# Shaping a minibinder against a thiol:disulfide interchange protein

The target is a thiol:disulfide interchange protein from Burkholderiaceae: MAWRSCGGPSCQQARRTEPHFRRDDHPGRPLHAVSITARQIIPMKSHVANRALLCAALFGMLAPAWAETPPTVAAMQAALDQNLGDGLSVSKVSATPLPGIYEVYVDHKIIYADRAGKYMLVGQLIQTQGRRNLTEASLQAAQKTDFSSLPLADAIKTVKGNGSRKMAIFADPYCPFCKRLEQTLQHVDNVTIYTFLFPVLTPNSKPMSRDIWCSPNRDAAWTDWMLKQRKPQPQASCNASALDSNLALGSRLDVSATPTIIFANGARMSGAQSLAALNSALDQAGR

The starting binder has 89 residues: GEEESEEEEEEEFFEELAEMLEEFLEELKESSEELSKEEVLRMFKFQVRQFAEHHGLPPVDDIQFEIMLLALMRALRRLLRRRRRRRRR

Computed backbone of the complex, before any changes:
């Protein structure tokens, strides 16, 4: 059993509830005074028999844990294709605290299914202790965005102060929550903001976004519109293909509300946010 | 008591939802923009999700949206028939 380091299936549950603030309890801290070789403990003549017995005992104790291993993505995909047809694209399968029920990531959402894919549940898994929504936590973790992969040339860039903290925003020019966020952003300092115009709420959203994007100073046009309702002054010759690119990007990233905020560490928020929440998230994301 | 209060709150919620959707439909009719069916459906999804967030409801996924869409369209037709009866005098 030289390749096994985990203490068993209960590690999963303990790992889920382990406090994050105990850094003094480092797992890699060695017992400096203890270094014992197998030759000192196990007699040479019984060395092979003792290894076989130890491996068998450890294997027997861990056999029930194997029942909790989730099906592979390929196995679940095949089962759902066979039972439902080619409508769902499986990207991940994870264990849950409920034996025999697995968390299946399909088309940017989560369903729950048995190992064989014979049954599915559509809904949310809530841990009653603490009222934790495990489905939402899993979705947020799976939807972390690689900030460095964002096509920043398709965004309006706003630099405040030293610009050291970074955020991206998907925003619609007729969204009231986006206007409220812009008001709050006037009080955020030392940030670079990348605003992806995302015309999804109203029939007027796309023509307004085009007029803002086609303005000589996009940052000023955006801010003046959102804060003062001052109409932008677009240039007659303008390539606004960024708007179609932003709609496609938002679809790929599963942007489902405006505003949606993405931080440098890939964390996401949606809706109008308080000044304190924005600064806390910017600080947690780093630079 | 409580059941009657919950029914009144539920009816008020669906009335607000119907008013939001009716306003959205009026904006579509008045728009001179050429909109594809995909663009209209996307706008509708975002409107419903914004409404749900305003009422503190969980985010609506696509499967739940399709189920809600059928129920909402049925409720919307009922409310529009009520408004037509009230206006036809």
């Amino acid at each position: 059993m030289a390749w096994r380091s985990c203490g068993g299936p209960s590690c999963q549950q303990a790992r889920r509830t382990e406090p994050h603030f105990r850094r003094d309890d480092h797992p890699g801290r060695p017992l400096h005074a203890v270094s014992i070789t197998a030759r000192q403990i196990i007699p040479m003549k019984s060395h092979v028999a003792n290894r076989a017995l130890l491996c068998a005992a450890l294997f027997g104790m861990l056999a029930p844990a194997w029942a909790e291993t989730p099906p592979t993505v390929a196995a679940m995909q095949a089962a759902l294709d066979q039972n439902l047809g080619d409508g769902l694209s499986v990207s991940k399968v994870s264990a849950t605290p409920l034996p025999g029920i697995y968390e299946v990531y399909v088309d940017h959402k989560i369903i729950y299914a048995d190992r064989a894919g014979k049954y599915m549940l559509v809904g949310q898994l809530i841990q009653t202790q603490g009222r934790r929504n495990l489905t939402e936590a899993s979705l947020q973790a799976a939807q972390k965005t690689d900030f460095s992969s964002l096509p920043l040339a398709d965004a309006i860039k706003t630099v405040k102060g030293n610009g050291s903290r970074k955020m991206a925003i998907f925003a619609d020019p007729y969204c009231p929550f986006c206007k409220r966020l812009e008001q709050t952003l006037q009080h955020v300092d030392n940030v670079t903001i990348y605003t992806f115009l995302f015309p999804v709420l109203t029939p007027n959203s796309k023509p307004m976004s085009r007029d803002i994007w086609c303005s000589p100073n996009r940052d000023a046009a955006w801010t003046d519109w959102m804060l003062k309702q001052r109409k932008p002054q677009p240039q007659a010759s303008c390539n606004a293909s960024a708007l179609d690119s932003n709609l496609a990007l938002g679809s790929r990233l599963d942007v489902s509300a405006t505003p949606t905020i993405i931080f440098a560490n890939g964390a996401r928020m949606s809706g109008a946010q308080s000044l304190a929440a924005l600064n806390s998230a910017l600080d947690q994301a780093g630079r | 008591g409580e059941e009657e209060s919950e029914e009144e709150e539920e009816e008020e919620f669906f009335e607000e939802l119907a008013e939001m959707l009716e306003e959205f439909l009026e904006e579509l009719k008045e728009s001179s923009e050429e909109l594809s069916k995909e663009e209209v459906l996307r706008m509708f999804k975002f409107q419903v999700r914004q409404f749900a967030e305003h009422h503190g409801l969980p985010p609506v996924d696509d499967i739940q949206f399709e189920i809600m869409l059928l129920a909402l369209m049925r409720a919307l037709r009922r409310l529009l028939r009520r408004r037509r009866r009230r206006r036809r005098r």

The site consists mostly of target loops, including V200 to P203 and V255 to T258, with helical F177 and strand residue S270 nearby. The binder approaches mainly through its second helix. All structures and outcomes here come from computer prediction, with nothing measured in a laboratory.

## 1. Positions 24, 33 and 43

With F to L at position 24, E to Q at 33 and M to F at 43, predicted binding is unchanged. Binder L24 only brushes the target. Binder Q33 trades contact with target P207 for a hydrogen bond to P203's backbone, while binder F43 keeps methionine's contacts and adds target V200. The starting design remains the parent sequence.

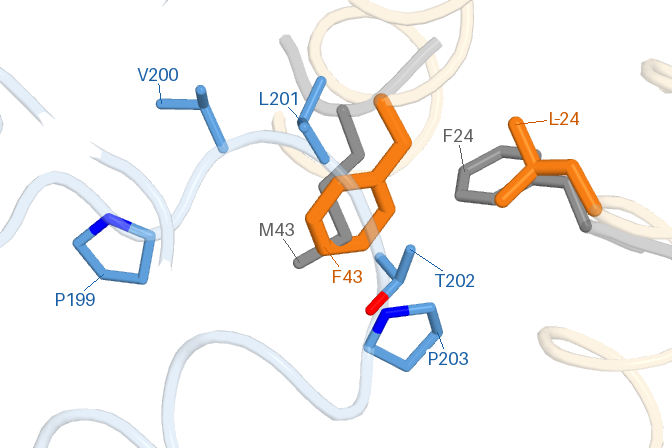
Replacements at 43 and 24 near target P199 to P203, with the old binder overlaid, old side chains gray, new ones orange and target residues blue. These views use one predicted model apiece and draw its polar contacts as dashes; the text follows the consensus of the predictions, so the two can differ.

## 2. Positions 33, 46 and 53

This mutant has E to D at position 33, F to H at 46 and E to N at 53. Predicted binding is reduced, and the model cannot place the binder reliably. Binder F46 had rested against target F198, V200 and V255 to A257. Polar histidine may suit that largely hydrophobic patch poorly, though the other replacements could contribute.

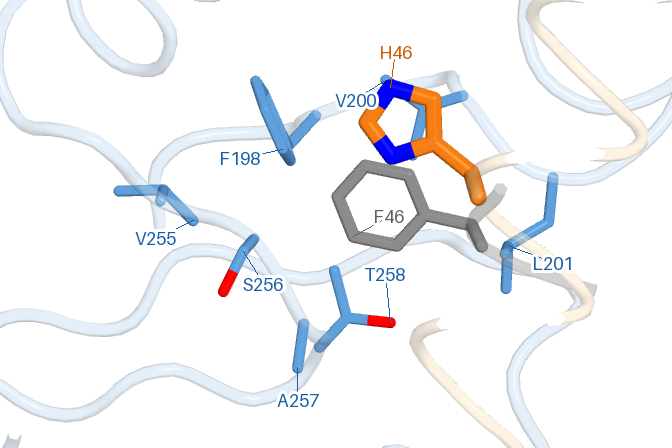
F to H at 46 beside target F198, V200 and V255 to T258.

## 3. Positions 27, 28 and 63

Predicted binding holds steady after E to D at position 27, L to K at 28 and I to Y at 63. Binder D27 still meets target P203, K28 only grazes it, and position 63 has no lasting contact. The binder shifts, gaining a salt bridge from its E33 to target R210 but losing packing elsewhere.

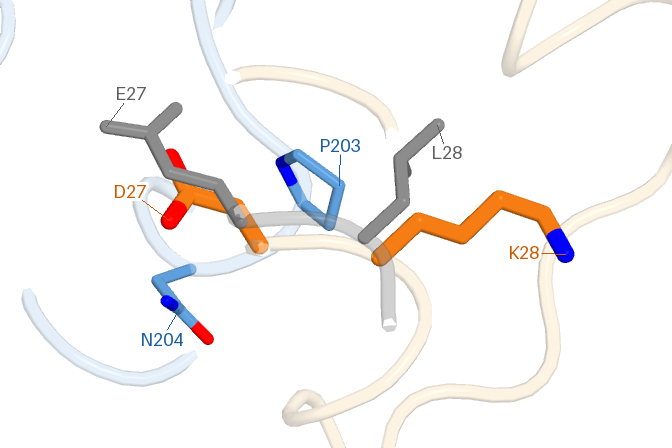
Replacements at 27 and 28 near target P203 and N204, with the old binder overlaid.

## 4. Positions 50 and 54

Q to S at position 50 and H to G at 54 leave predicted binding greatly improved. Binder S50 gives up glutamine's packing on target F177 and L201, but still hydrogen-bonds to T258, including its backbone, and now packs against it. Binder G54 lightly touches target F177, R180, G271 and A272, where histidine made no stable contact.

Binder F51 and H55 now reach target F177, and binder Q47 packs against target L201. Smaller side chains plausibly let the helix settle closer, although neither replacement is tested alone. This mutant becomes the parent sequence.

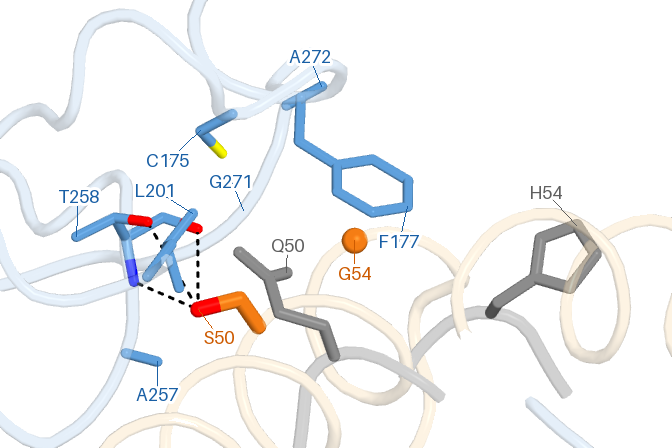
Replacements at 50 and 54 near target F177, T258, G271 and A272.

## 5. Positions 24 and 27

Combining F to L at position 24 with E to D at 27 leaves predicted binding unchanged. Binder L24 gains contact with target T202, while position 27 moves from T202 to P203. The first helix seems simply to rearrange along this loop.

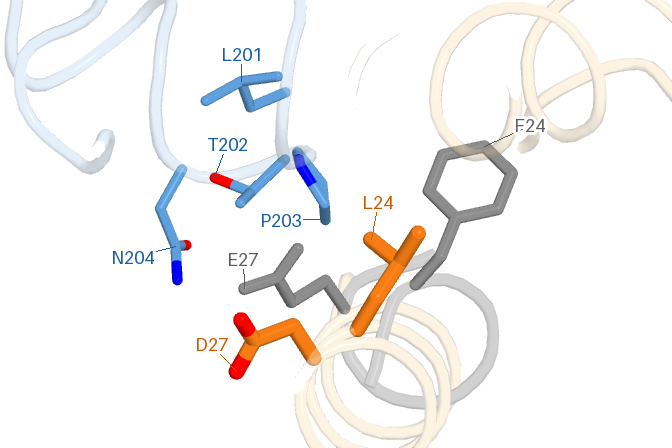
Replacements at 27 and 24 beside target L201 to N204.

## 6. Positions 49 and 61

Predicted binding is reduced by R to G at position 49 with D to P at 61. Position 49 skims target S256 and A257 before and after, and loop position 61 makes no stable contact. Binder E53 trades its hydrogen bond to target S270 for packing on A257. Glycine might loosen the helix, or proline constrain the loop, but the contacts do not settle the cause.

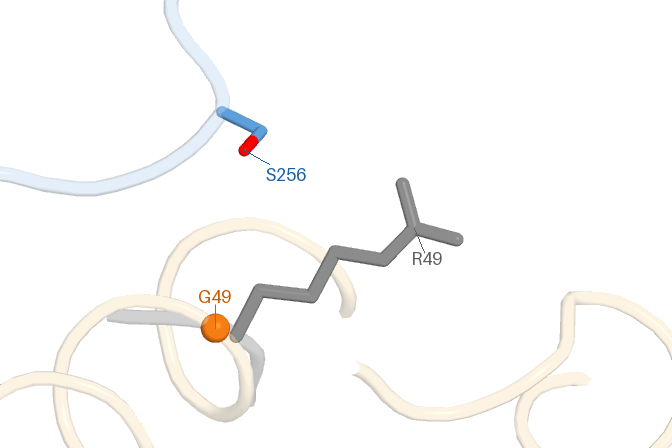
R to G at 49 near target S256, with the old binder overlaid.

## 7. Positions 47, 53 and 55

Here the replacements are Q to N at position 47, E to A at 53 and H to Y at 55, and predicted binding is unchanged. Binder N47's shorter amide preserves the hydrogen bond to target L201's backbone. Binder A53 packs against target S270 instead of hydrogen-bonding, and binder Y55 keeps a ring against target F177.

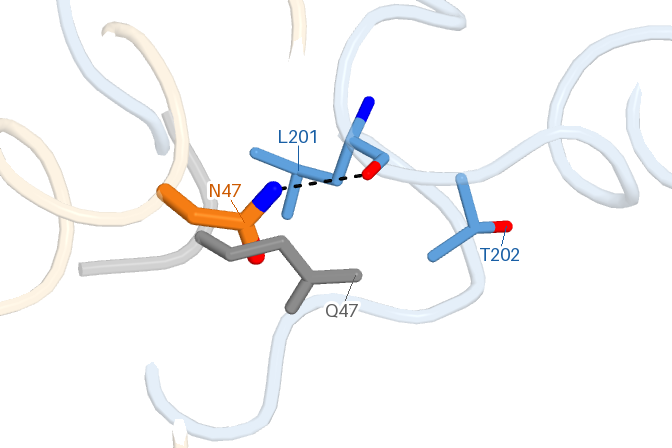
Q to N at 47 beside target L201 and T202.

## 8. Positions 6, 24 and 51

For E to D at position 6, F to L at 24 and F to V at 51, predicted binding is reduced. Position 6 makes no stable contact, and binder L24, already tolerated in earlier mutants, only grazes the target. Suspicion therefore falls on binder V51: it still touches target F177, but offers less surface than a ring and favors helices less.

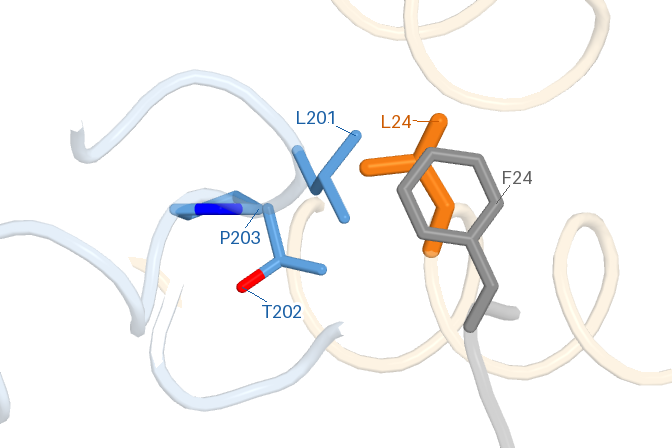
F to L at 24 near target L201, T202 and P203.

## 9. Positions 27, 49 and 53

Predicted binding is improved with E to D at position 27, R to Q at 49 and E to A at 53. Position 27 stays against target T202, and 49 still brushes S256 and A257. Binder A53 exchanges a hydrogen bond to target S270 for packing.

Removing two long, charged side chains may ease the helix's fit. However, D27 and A53 each appeared in unchanged mutants, and Q49 is never tested alone, so the credit belongs to the combination. This is the new parent sequence.

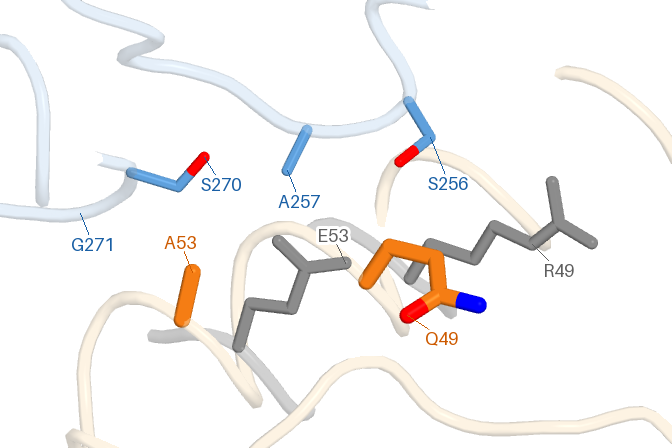
Replacements at 53 and 49 near target S256, A257, S270 and G271.

## 10. Positions 23 and 46

E to Q at position 23 and F to Y at 46 leave predicted binding unchanged. Position 23 has no lasting contact. Binder Y46 keeps phenylalanine's packing on target F198, V200 and S256 and adds a hydrogen bond to V255's backbone, which may merely repay the cost of taking its hydroxyl out of water.

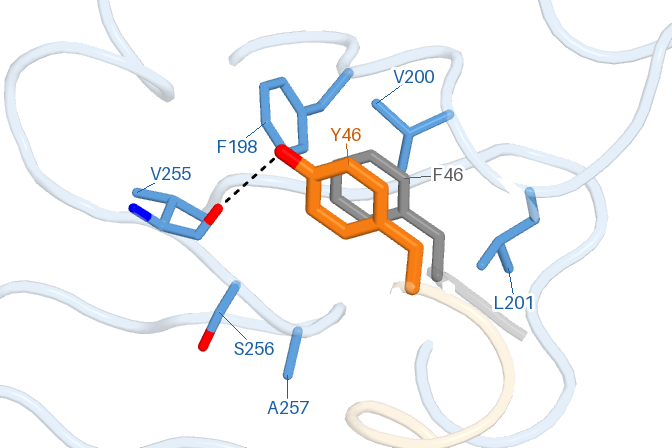
F to Y at 46 among target F198, V200, V255 and S256.

## 11. Positions 9, 13 and 35

After E to R at position 9, F to A at 13 and L to M at 35, predicted binding stays level. The first two positions have no stable target contact. In the binder's loop, M35 covers target P203 as leucine did, one nonpolar chain standing in for another.

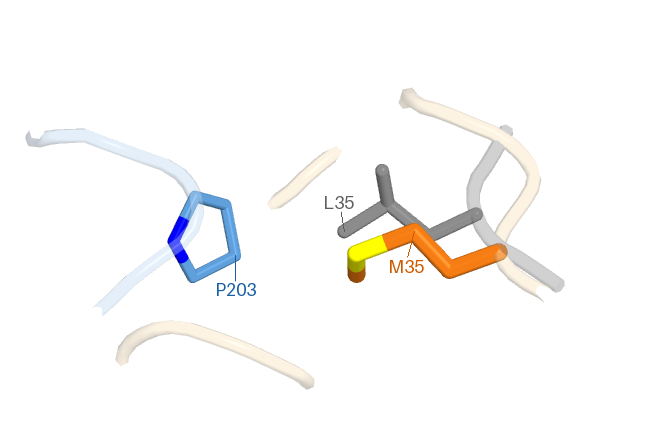
L to M at 35 beside target P203.

## 12. Positions 26 and 77

With E to Q at position 26 and R to E at 77, predicted binding is unchanged. These positions, in the first and third helices, lie off the interface, which probably explains why even a charge reversal is tolerated.

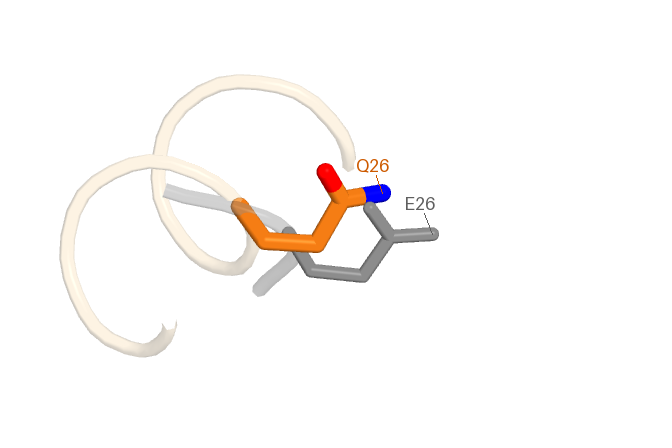
E to Q at 26, with no target residue close enough to draw.

## 13. Positions 9, 31 and 53

This mutant carries E to F at position 9, S to D at 31 and A to S at 53, and its predicted binding is reduced. Position 9 remains uninvolved. Binder D31 keeps serine's contact with target P203 but puts a charge against that nonpolar ring. Binder S53 stays on target S270 and adds a hydrogen bond to G271's backbone. Either added polar group could be costly to bury, though the contacts give no clear answer.

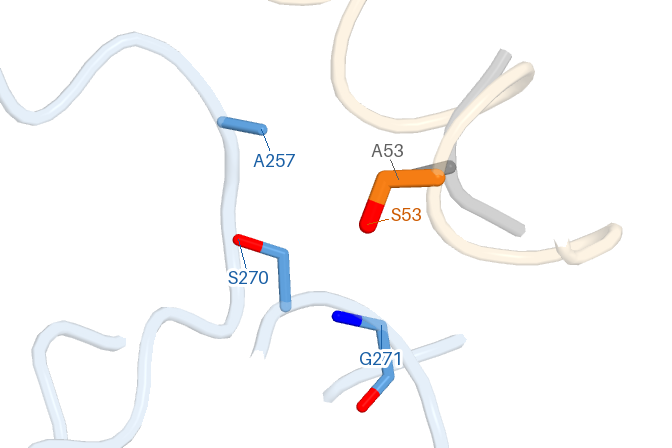
A to S at 53 near target A257, S270 and G271, with the old binder overlaid.

## 14. Positions 14 and 23

Predicted binding is unchanged by F to A at position 14 and E to Q at 23. Neither first-helix position holds a target contact before or after, so the lost ring seems dispensable to the interface.

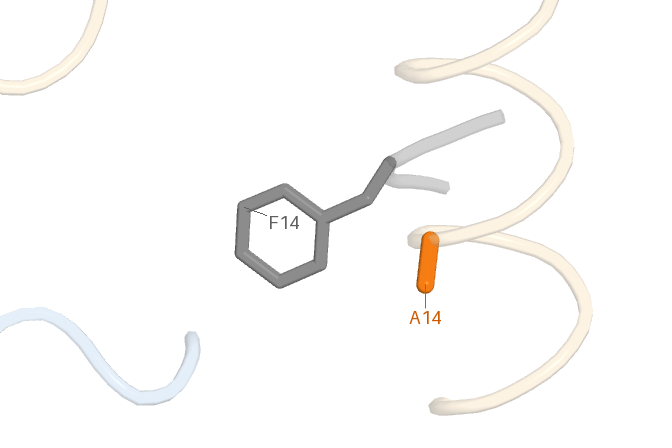
F to A at 14, with the old binder overlaid and no target residue close enough to draw.

## 15. Positions 24, 28 and 57

With F to L at position 24, L to Y at 28 and L to F at 57, predicted binding is reduced. Binder L24 remains peripheral, Y28 loosens leucine's contact with target P203, and loop residue F57 newly grazes target S10 and R15. Binder F51 also loses target F177, suggesting that the added bulk unsettles the fit.

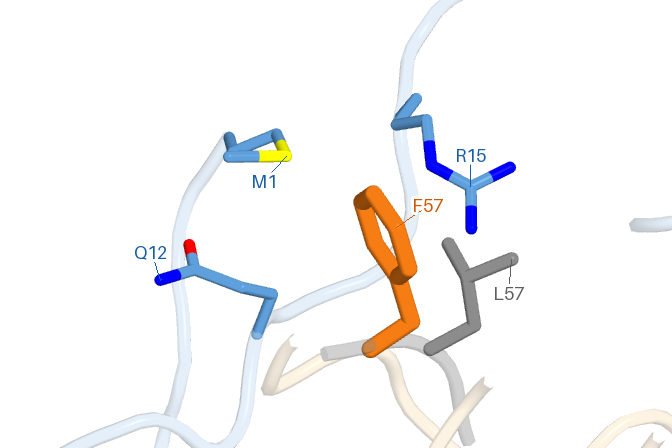
L to F at 57 near target M1, Q12 and R15, with the old binder overlaid.

## What this target wants

Mutant 9 is the best overall, with predicted binding greatly improved over the start and a confidently modelled interface. It carries D27, Q49, S50, A53 and G54: GEEESEEEEEEEFFEELAEMLEEFLEDLKESSEELSKEEVLRMFKFQVQSFAAGHGLPPVDDIQFEIMLLALMRALRRLLRRRRRRRRR

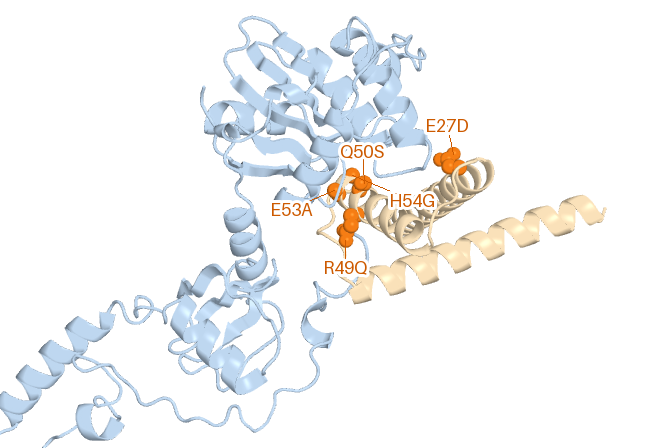
The final complex, with the target pale blue, the binder pale orange and side chains that differ from the start as orange spheres.

The predictions favor small residues along the binder's second helix: S50 hydrogen-bonding to target T258, G54 beside it, and A53 against target S270, accompanied by neutral Q49. Around these they favor F or Y at 46 against target F198 and V200, F at 51 and H or Y at 55 against target F177, and an amide at 47 for target L201's backbone. Nonpolar binder residues at 28, 35 and 43, together with S31, cover target P203.

The predictions argue against restoring bulk at 50 and 54. They also suggest caution with H46, V51, G49 with P61, D31 with S53, and Y28 with F57, though each was tested only alongside other replacements. Extra hydrogen bonds alone are no assurance of better predicted binding.